An aspartate on a surface loop marks this site on the THUMP domain-containing protein of Giardia intestinalis, offering both a charged side chain and backbone for hydrogen bonding. Beside it lies a largely nonpolar helical face. The structures and binding effects below may be plausible, but all are computed and none is measured.

Target: MGKRWVHGRRRMQETGSSEKVPDGCNGILVTSACLDSRTVTKSVVRVLHDYVPAFSLLREECATLEDELAALTQDKGRLVAVPTGVRGFIFVGWARDPRYPDANTVVDCLRKALAEERSFYQVSRIYPVLVTSGFRTTEIHRGTNRVVSVYLGALENADSSIKDLYTKERPLLIKVSASVRHNTSCDVGVVEREVSNAALAAAQALGWHVSIMPAGSDAFLIINVCKTTTYYTMRGDDCKVSYAAVVSQ

Starting nanobody: QVQLQESGGGLVQAGGSLRLSCTTSGLTFSNYSFSWFRQAPGEEREFVGAIYAYSGSTDYADSVKGRFTISRDNAKNTFYLQMNSLKTEDTAVYYCAAAPVLLSVRRRFPSYWGQGTQVTVSS

A model of the two together, with the target as the first chain:
Amino acid sequence: MGKRWVHGRRRMQETGSSEKVPDGCNGILVTSACLDSRTVTKSVVRVLHDYVPAFSLLREECATLEDELAALTQDKGRLVAVPTGVRGFIFVGWARDPRYPDANTVVDCLRKALAEERSFYQVSRIYPVLVTSGFRTTEIHRGTNRVVSVYLGALENADSSIKDLYTKERPLLIKVSASVRHNTSCDVGVVEREVSNAALAAAQALGWHVSIMPAGSDAFLIINVCKTTTYYTMRGDDCKVSYAAVVSQ
Amino acid sequence: QVQLQESGGGLVQAGGSLRLSCTTSGLTFSNYSFSWFRQAPGEEREFVGAIYAYSGSTDYADSVKGRFTISRDNAKNTFYLQMNSLKTEDTAVYYCAAAPVLLSVRRRFPSYWGQGTQVTVSS
């Protein structure tokens, strides 16, 4: 149940003082140069509603007036926009639930929106966040284990033979990168090292042959620490939004 | 066995157009992202463009953006490279490639490769 992260909107929950985003949350982390984070947040939420079928308003699915009233009452809590505590970094999350798509699927849906929506011009990166955690070493190890497990499981679901293409001699190449903002207790070099070690261990425990490489990678494991929350992304690109076609008018 | 086979290569005059096809077998087409690479004599193989699995969105190298278009036909298990406004610099062997979702399509070593087809652009 997503009670804690839904209540983070109010800031009146006693358990929310240092835990704005629950561990294991699913969502997207969006970076923007726009100074008005409310405007960017509204645009992101609107685009999620418009371009991701699972997040559309539920009016078309209601068979009766009673069903419609119930859906309206509960539907507003599906997407939760939470400030990260870092200017220009916005998190929009949803509960990990089979009814909702995973974050990588959501970002793939949004690729079409990038060509059609002017509101995304101010967004520089969209990170599909598969896992969230605290920032302490033990939490980062668990979060890394989880994101690697989710990612490798998704690969095997997409291609049941894919694992066999990787061997000791030709491993799956993973690039690890981290950023740390507004947390003086967290050194980015230490985070990258700890994530790299945990990712290797997690993959090996699952029977995968992997290697950490700075360039020429098959996969990207991206870690963003914003204050006390760590956001975990794993996919086949660096999550940069391209504005190559945008011309200033 | 996963197999990719290019077709449609040939000789064309500069400014002309050519369409390459890549027919696939042995994979669940909808679960893969597809890409085109090219290699000119004496040069390294370079990324040309890609089409992603679920979204169908495309990505292109700067050198071909605006001139080349990638598309896919799920019913025929085939994807295409439409090349317009061809330049002599586009002369190369063109390779199609496939990677399952969530893996990079820009890597020089995708999971599966085709055999290559020659494209020659004359002045």

Numbering runs sequentially along each chain, without an antibody scheme. Substitutions are always in the binder, and each round is compared with the reference, the best design so far.

Round 1 makes S104R, F109T and Y112N in CDR3. Ser104 pairs backbones with target Asp218 and hydrogen-bonds to target Gly236, Phe109 grazes target Arg170 and Asp218, and Tyr112 bonds to target Asp159 and rests on Leu165. Under this variant, interaction is predicted to be disfavoured. Arg104 keeps the backbone pairing and reaches target Phe220, but forms no salt bridge. Thr109 adds nothing and Asn112 disengages, so lost contacts may outweigh the gain.

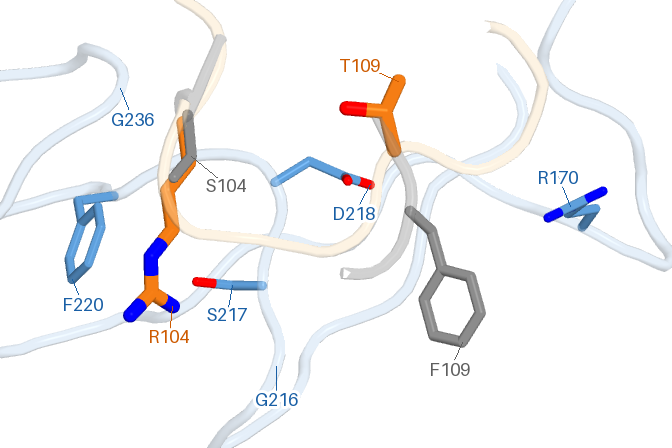
S104R and F109T near target Arg170, Asp218, Phe220 and Gly236, with old side chains gray, new ones orange and target residues blue. Dashes in these pictures mark polar contacts in a single prediction; the text counts only contacts that most of the models share.

Round 2 pairs L102K with Y112I, again replacing the tyrosine at target Asp159. Leu102, in CDR3, lies against target Asn104, Tyr151 and Ala154, and its backbone bonds to Tyr151 and Gly236. With these substitutions, predicted binding drops sharply. No reliable pose emerges, though a charge on this mostly nonpolar patch could be costly.

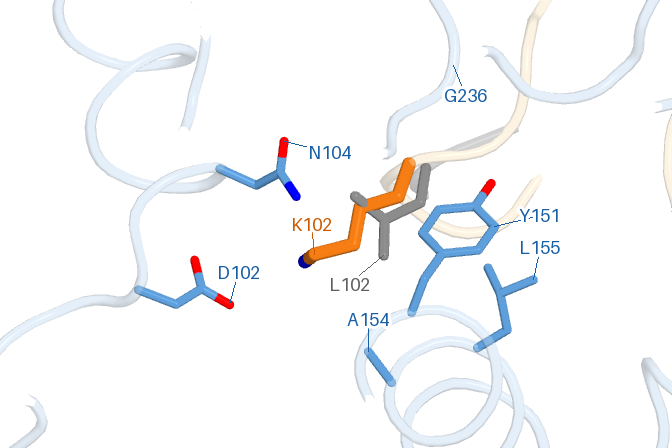
L102K beside target Asn104, Tyr151, Ala154 and Leu155.

Round 3 combines Y52H, L102I and F109Y. Tyr52, in CDR2, leans on target Arg111, Leu102 sits at target Tyr151, and Phe109 skims target Arg170. The modelled effect is a large reduction in binding. Placement is again uncertain, so contacts cannot explain why such conservative changes fare poorly.

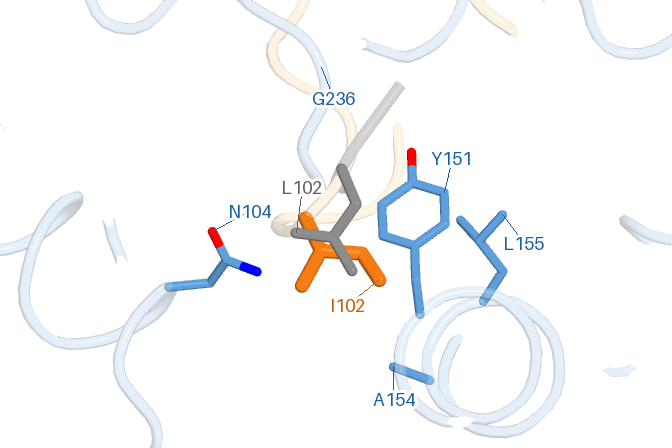
L102I beside target Tyr151, Ala154 and Leu155.

Round 4 makes F109N and S111P. Phe109 is only loosely engaged, and Ser111 brushes target Ile162, Leu165 and Tyr166. When both are applied, contact should strengthen, and this design becomes the reference. The Asn109 backbone bonds to target Arg170, Pro111 settles on target Ile162, and binder Pro100 and Leu102 reach target Leu155. Proline may steady the loop while asparagine suits its polar surroundings.

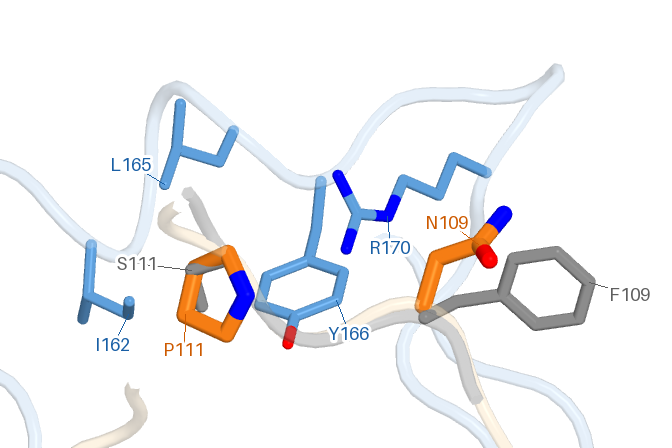
F109N and S111P with target Ile162, Leu165, Tyr166 and Arg170.

Round 5 makes S57T and S104N. Ser57, in CDR2, now has no persistent partner, while Ser104 holds target Asp218. Interaction is predicted to be favoured, and both substitutions carry forward. Thr57 meets target Arg111 and Lys112. Asn104 retains the backbone pairing, touches target Gly236 and bonds to the backbone of target Ser217, which its longer, polar side chain plausibly helps it reach.

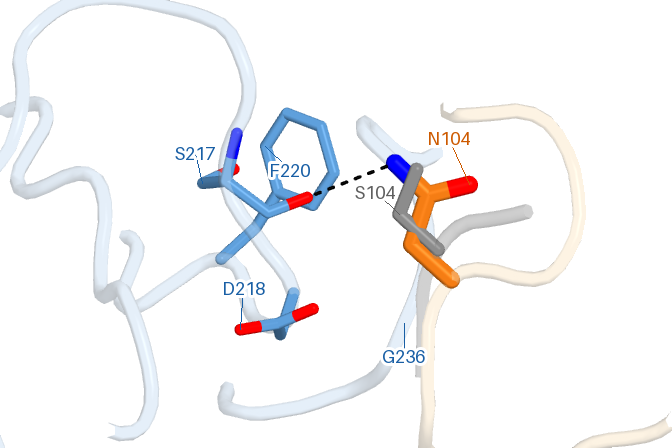
S104N among target Ser217, Asp218, Phe220 and Gly236.

Round 6 combines Y54R, R107S and P111A. Tyr54, in CDR2, touches target Asp108. Arg107, in CDR3, rests on target Gly216, its starting salt bridge to Asp218 gone, and Pro111 covers target Ile162. With all three, computed binding goes up, giving a new reference. Ser107 hydrogen-bonds to target Asp218 and binder Asn31 regains target Ala158, while Arg54 and Ala111 make only glancing contact. A small hydroxyl may fit the aspartate better than a long cation does.

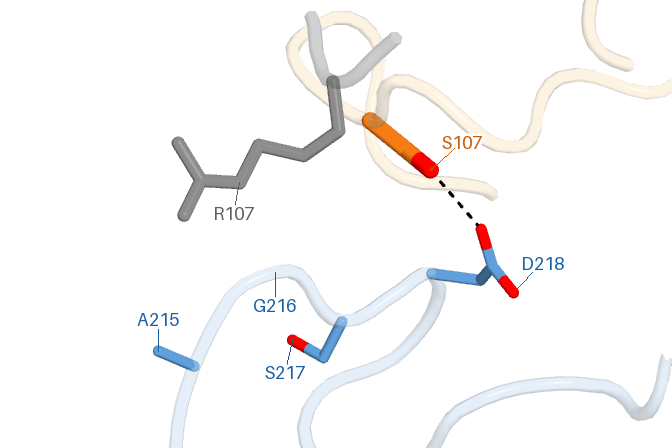
R107S beside target Gly216, Ser217 and Asp218.

Round 7 makes Y52Q, L102R and Y112L, replacing the residues on target Arg111, Tyr151 and Asp159, respectively. The expected effect is reduced binding. Arg102 keeps both backbone bonds but shifts onto target Ala154 and Leu155, Gln52 lets go, and Leu112 only grazes target Leu165. Losing both tyrosines' contacts may matter as much as adding the charge.

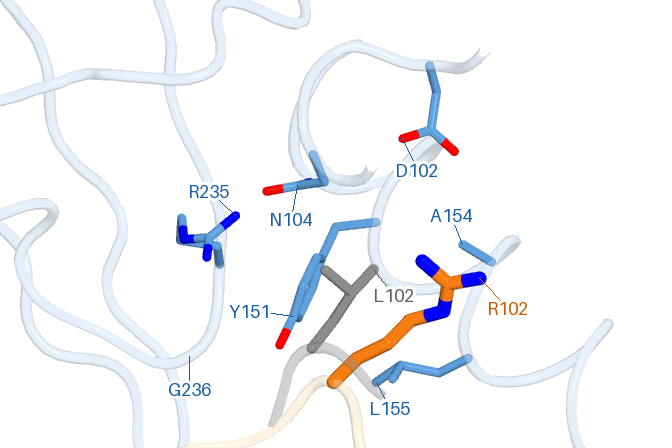
L102R near target Tyr151, Ala154, Leu155 and Gly236.

Round 8 pairs P100Y with S107K in CDR3. Pro100 sits on target Ile162, and Ser107 bonds to target Asp218. When these are applied, contact should weaken. Tyr100 spreads onto target Leu155 and Ala158, but binder Asn31 and Tyr32 lose contacts, suggesting that the ring crowds CDR1. Lys107 touches target Gly216 without pairing with Asp218, much as arginine did before round 6.

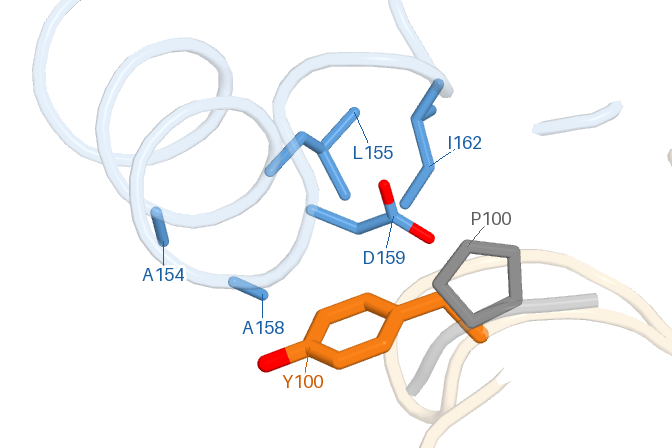
P100Y against target Leu155, Ala158 and Ile162.

Round 9 combines T57I, L102E and Y112T. Thr57 touches target Arg111 and Lys112, Leu102 lies on target Asn104 and Tyr151, and Tyr112 spans target Asp159 and Leu165. Under this variant, modelled interaction is disfavoured. Ile57 trades target Lys112 for Val246, and Thr112 detaches. Glu102 preserves the backbone bonds but finds no salt bridge, so its charge may be partly buried without compensation.

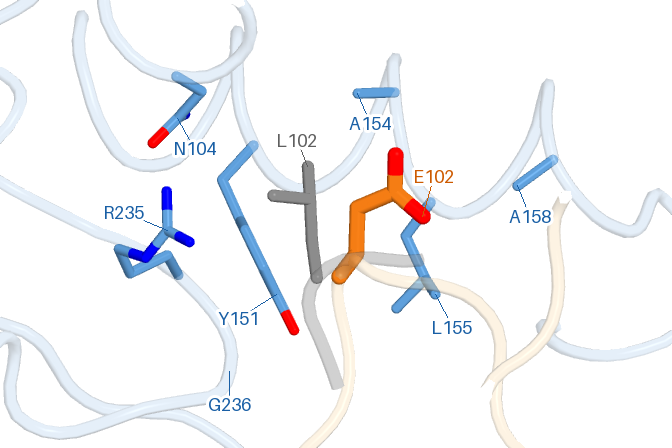
L102E near target Tyr151, Ala154, Leu155 and Arg235.

Round 10 makes P100Y, N109S and Y112S. Pro100 and Tyr112 meet target Ile162 and Asp159, respectively, and Asn109 now hydrogen-bonds to target Arg170, Asp218 and the Pro171 backbone. With this set, predicted binding falls steeply. Tyr100 spreads as before, Ser112 loses touch, and Ser109 bonds only through its backbone, to target Tyr166 and Arg170. Serine is probably too short to replace the amide's network.

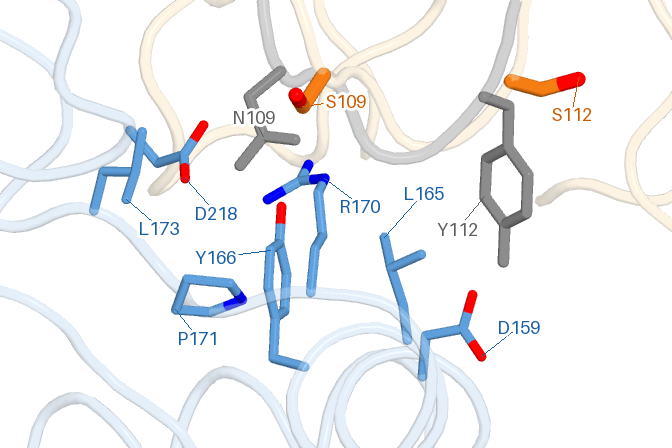
N109S and Y112S with target Asp159, Leu165, Arg170, Pro171 and Asp218.

Round 11 combines Y32F, S55Y and L102V. Tyr32, in CDR1, bonds to target Asp159. Ser55, in CDR2, skims target Asp108, Arg111 and Lys112, and Leu102 adjoins target Tyr151. The computed effect is to reduce binding. Tyr55 gains packing on target Asp108, Cys109 and Lys112, but Phe32 lacks the bonding hydroxyl and Val102 misses target Asn104. Either loss could contribute.

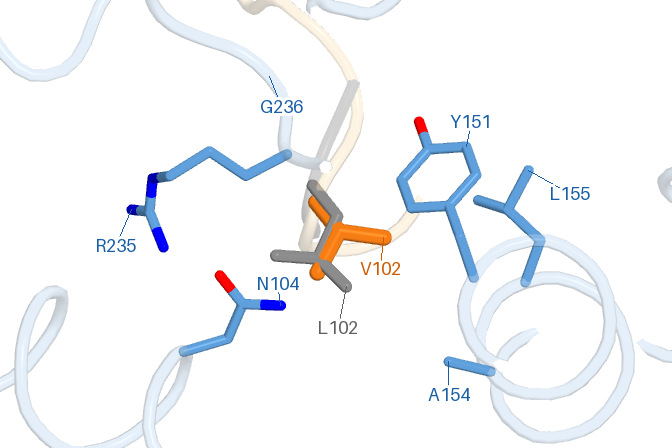
L102V near target Asn104, Tyr151 and Leu155.

Round 12 makes Y32R and Y52T, replacing the tyrosines on target Asp159 and Arg111. When both are applied, contact should weaken greatly. Arg32 forms a salt bridge with Asp159, but Thr52 touches nothing steadily and binder Asn31 leaves target Ala158. The ion pair, perhaps too exposed to be worth much, does not appear to repay the lost packing.

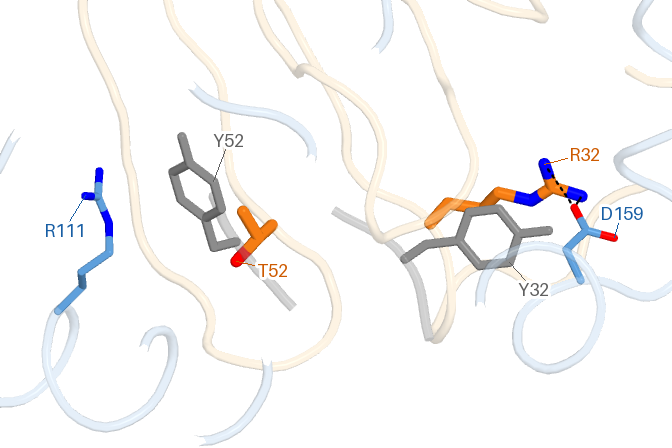
Y32R and Y52T with target Asp159 and Arg111.

Round 13 pairs A111P with Y112G. Ala111 brushes target Ile162, Leu165 and Arg170, while Tyr112 holds target Asp159 and Leu165. Interaction is predicted to be favoured, and the variant becomes the reference. Gly112 makes no lasting contact, but binder Pro111 and Tyr32 now cover Leu165, and binder Asn31 bonds to Asp159. Earlier replacements of Tyr112 all came in losing variants, so glycine beside proline may permit a rearrangement that those did not.

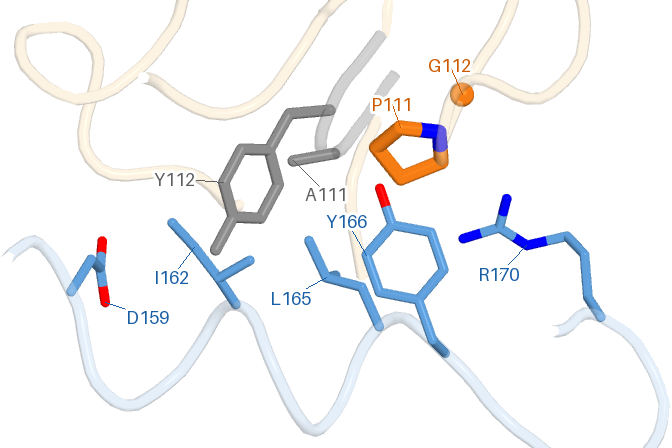
A111P and Y112G near target Asp159, Ile162 and Leu165.

Round 14 makes R108I, N109D and P110V in CDR3. Arg108 pairs backbones with target Gly216, Asn109 links target Arg170, Pro171 and Asp218, and the Pro110 backbone bonds to Arg170. With these, expected binding drops sharply. The pose shifts, Ile108 disengages and Val110 scarcely reaches Arg170. Asp109 forms a salt bridge there but loses the wider network, plausibly because it cannot donate side-chain hydrogen bonds and repels Asp218.

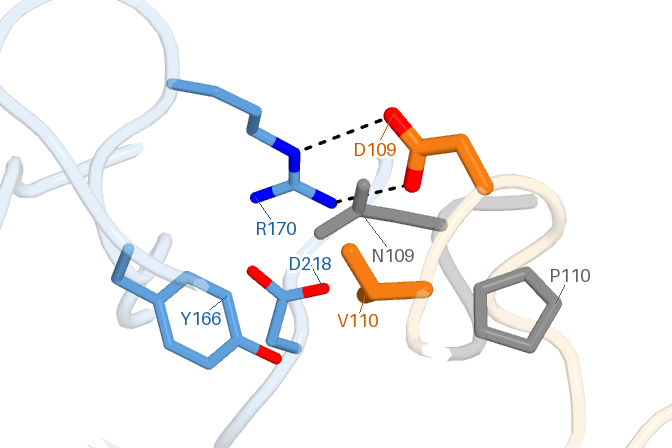
N109D and P110V near target Tyr166, Arg170 and Asp218, with the old binder laid onto the new pose.

Round 15 pairs N104I with P110L. Asn104 bonds to the backbones of target Ser217 and Asp218, and Pro110 to target Arg170. The predicted effect is a large reduction in binding. Ile104 touches more of the target, including Ala219, but loses the Ser217 bond, while Leu110 keeps its backbone bond. Binder Asn31 and Tyr32 revert to their earlier partners. A missing amide or a looser loop could be responsible.

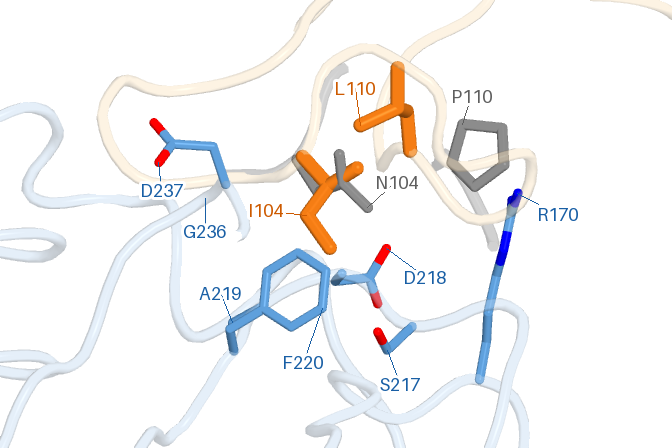
N104I and P110L with target Arg170, Ser217, Asp218 and Phe220.

The best design comes from round 13 and carries Y54R, S57T, S104N, R107S, F109N, S111P and Y112G. It is predicted to bind far better than the start, with a confidently modelled interface.

Final nanobody: QVQLQESGGGLVQAGGSLRLSCTTSGLTFSNYSFSWFRQAPGEEREFVGAIYARSGTTDYADSVKGRFTISRDNAKNTFYLQMNSLKTEDTAVYYCAAAPVLLNVRSRNPPGWGQGTQVTVSS

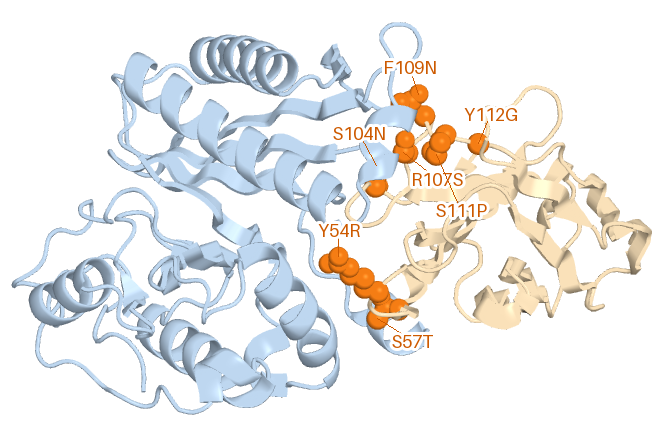
The final complex, with the target pale blue, the binder pale orange and side chains that differ from the start as orange spheres.

The predictions favour a CDR3 that is nonpolar toward the target's helices and polar toward its loops, although no substitution was tested alone. Binder Leu102 and Leu103 cover the patch around target Tyr151 and Leu155, while Pro100 and Pro111 meet target Ile162 and Leu165. Compact, neutral hydrogen-bond donors, binder Asn104, Ser107 and Asn109, surround target Asp218. Backbone bonds from binder positions 102, 104 and 108 to 110 fasten the loop. At the edges, the predictions favour binder Asn31 at target Asp159, Thr57 at target Lys112, tyrosines at 32 and 52, and glycine after Pro111.

They disfavour variants with charged or beta-branched residues at binder position 102, a bulky ring at 100, arginine or isoleucine at 104, or a replacement for Asn109 or Pro110. Extra packing or a new salt bridge does not improve predicted binding in the variants where it comes at the cost of established hydrogen bonds.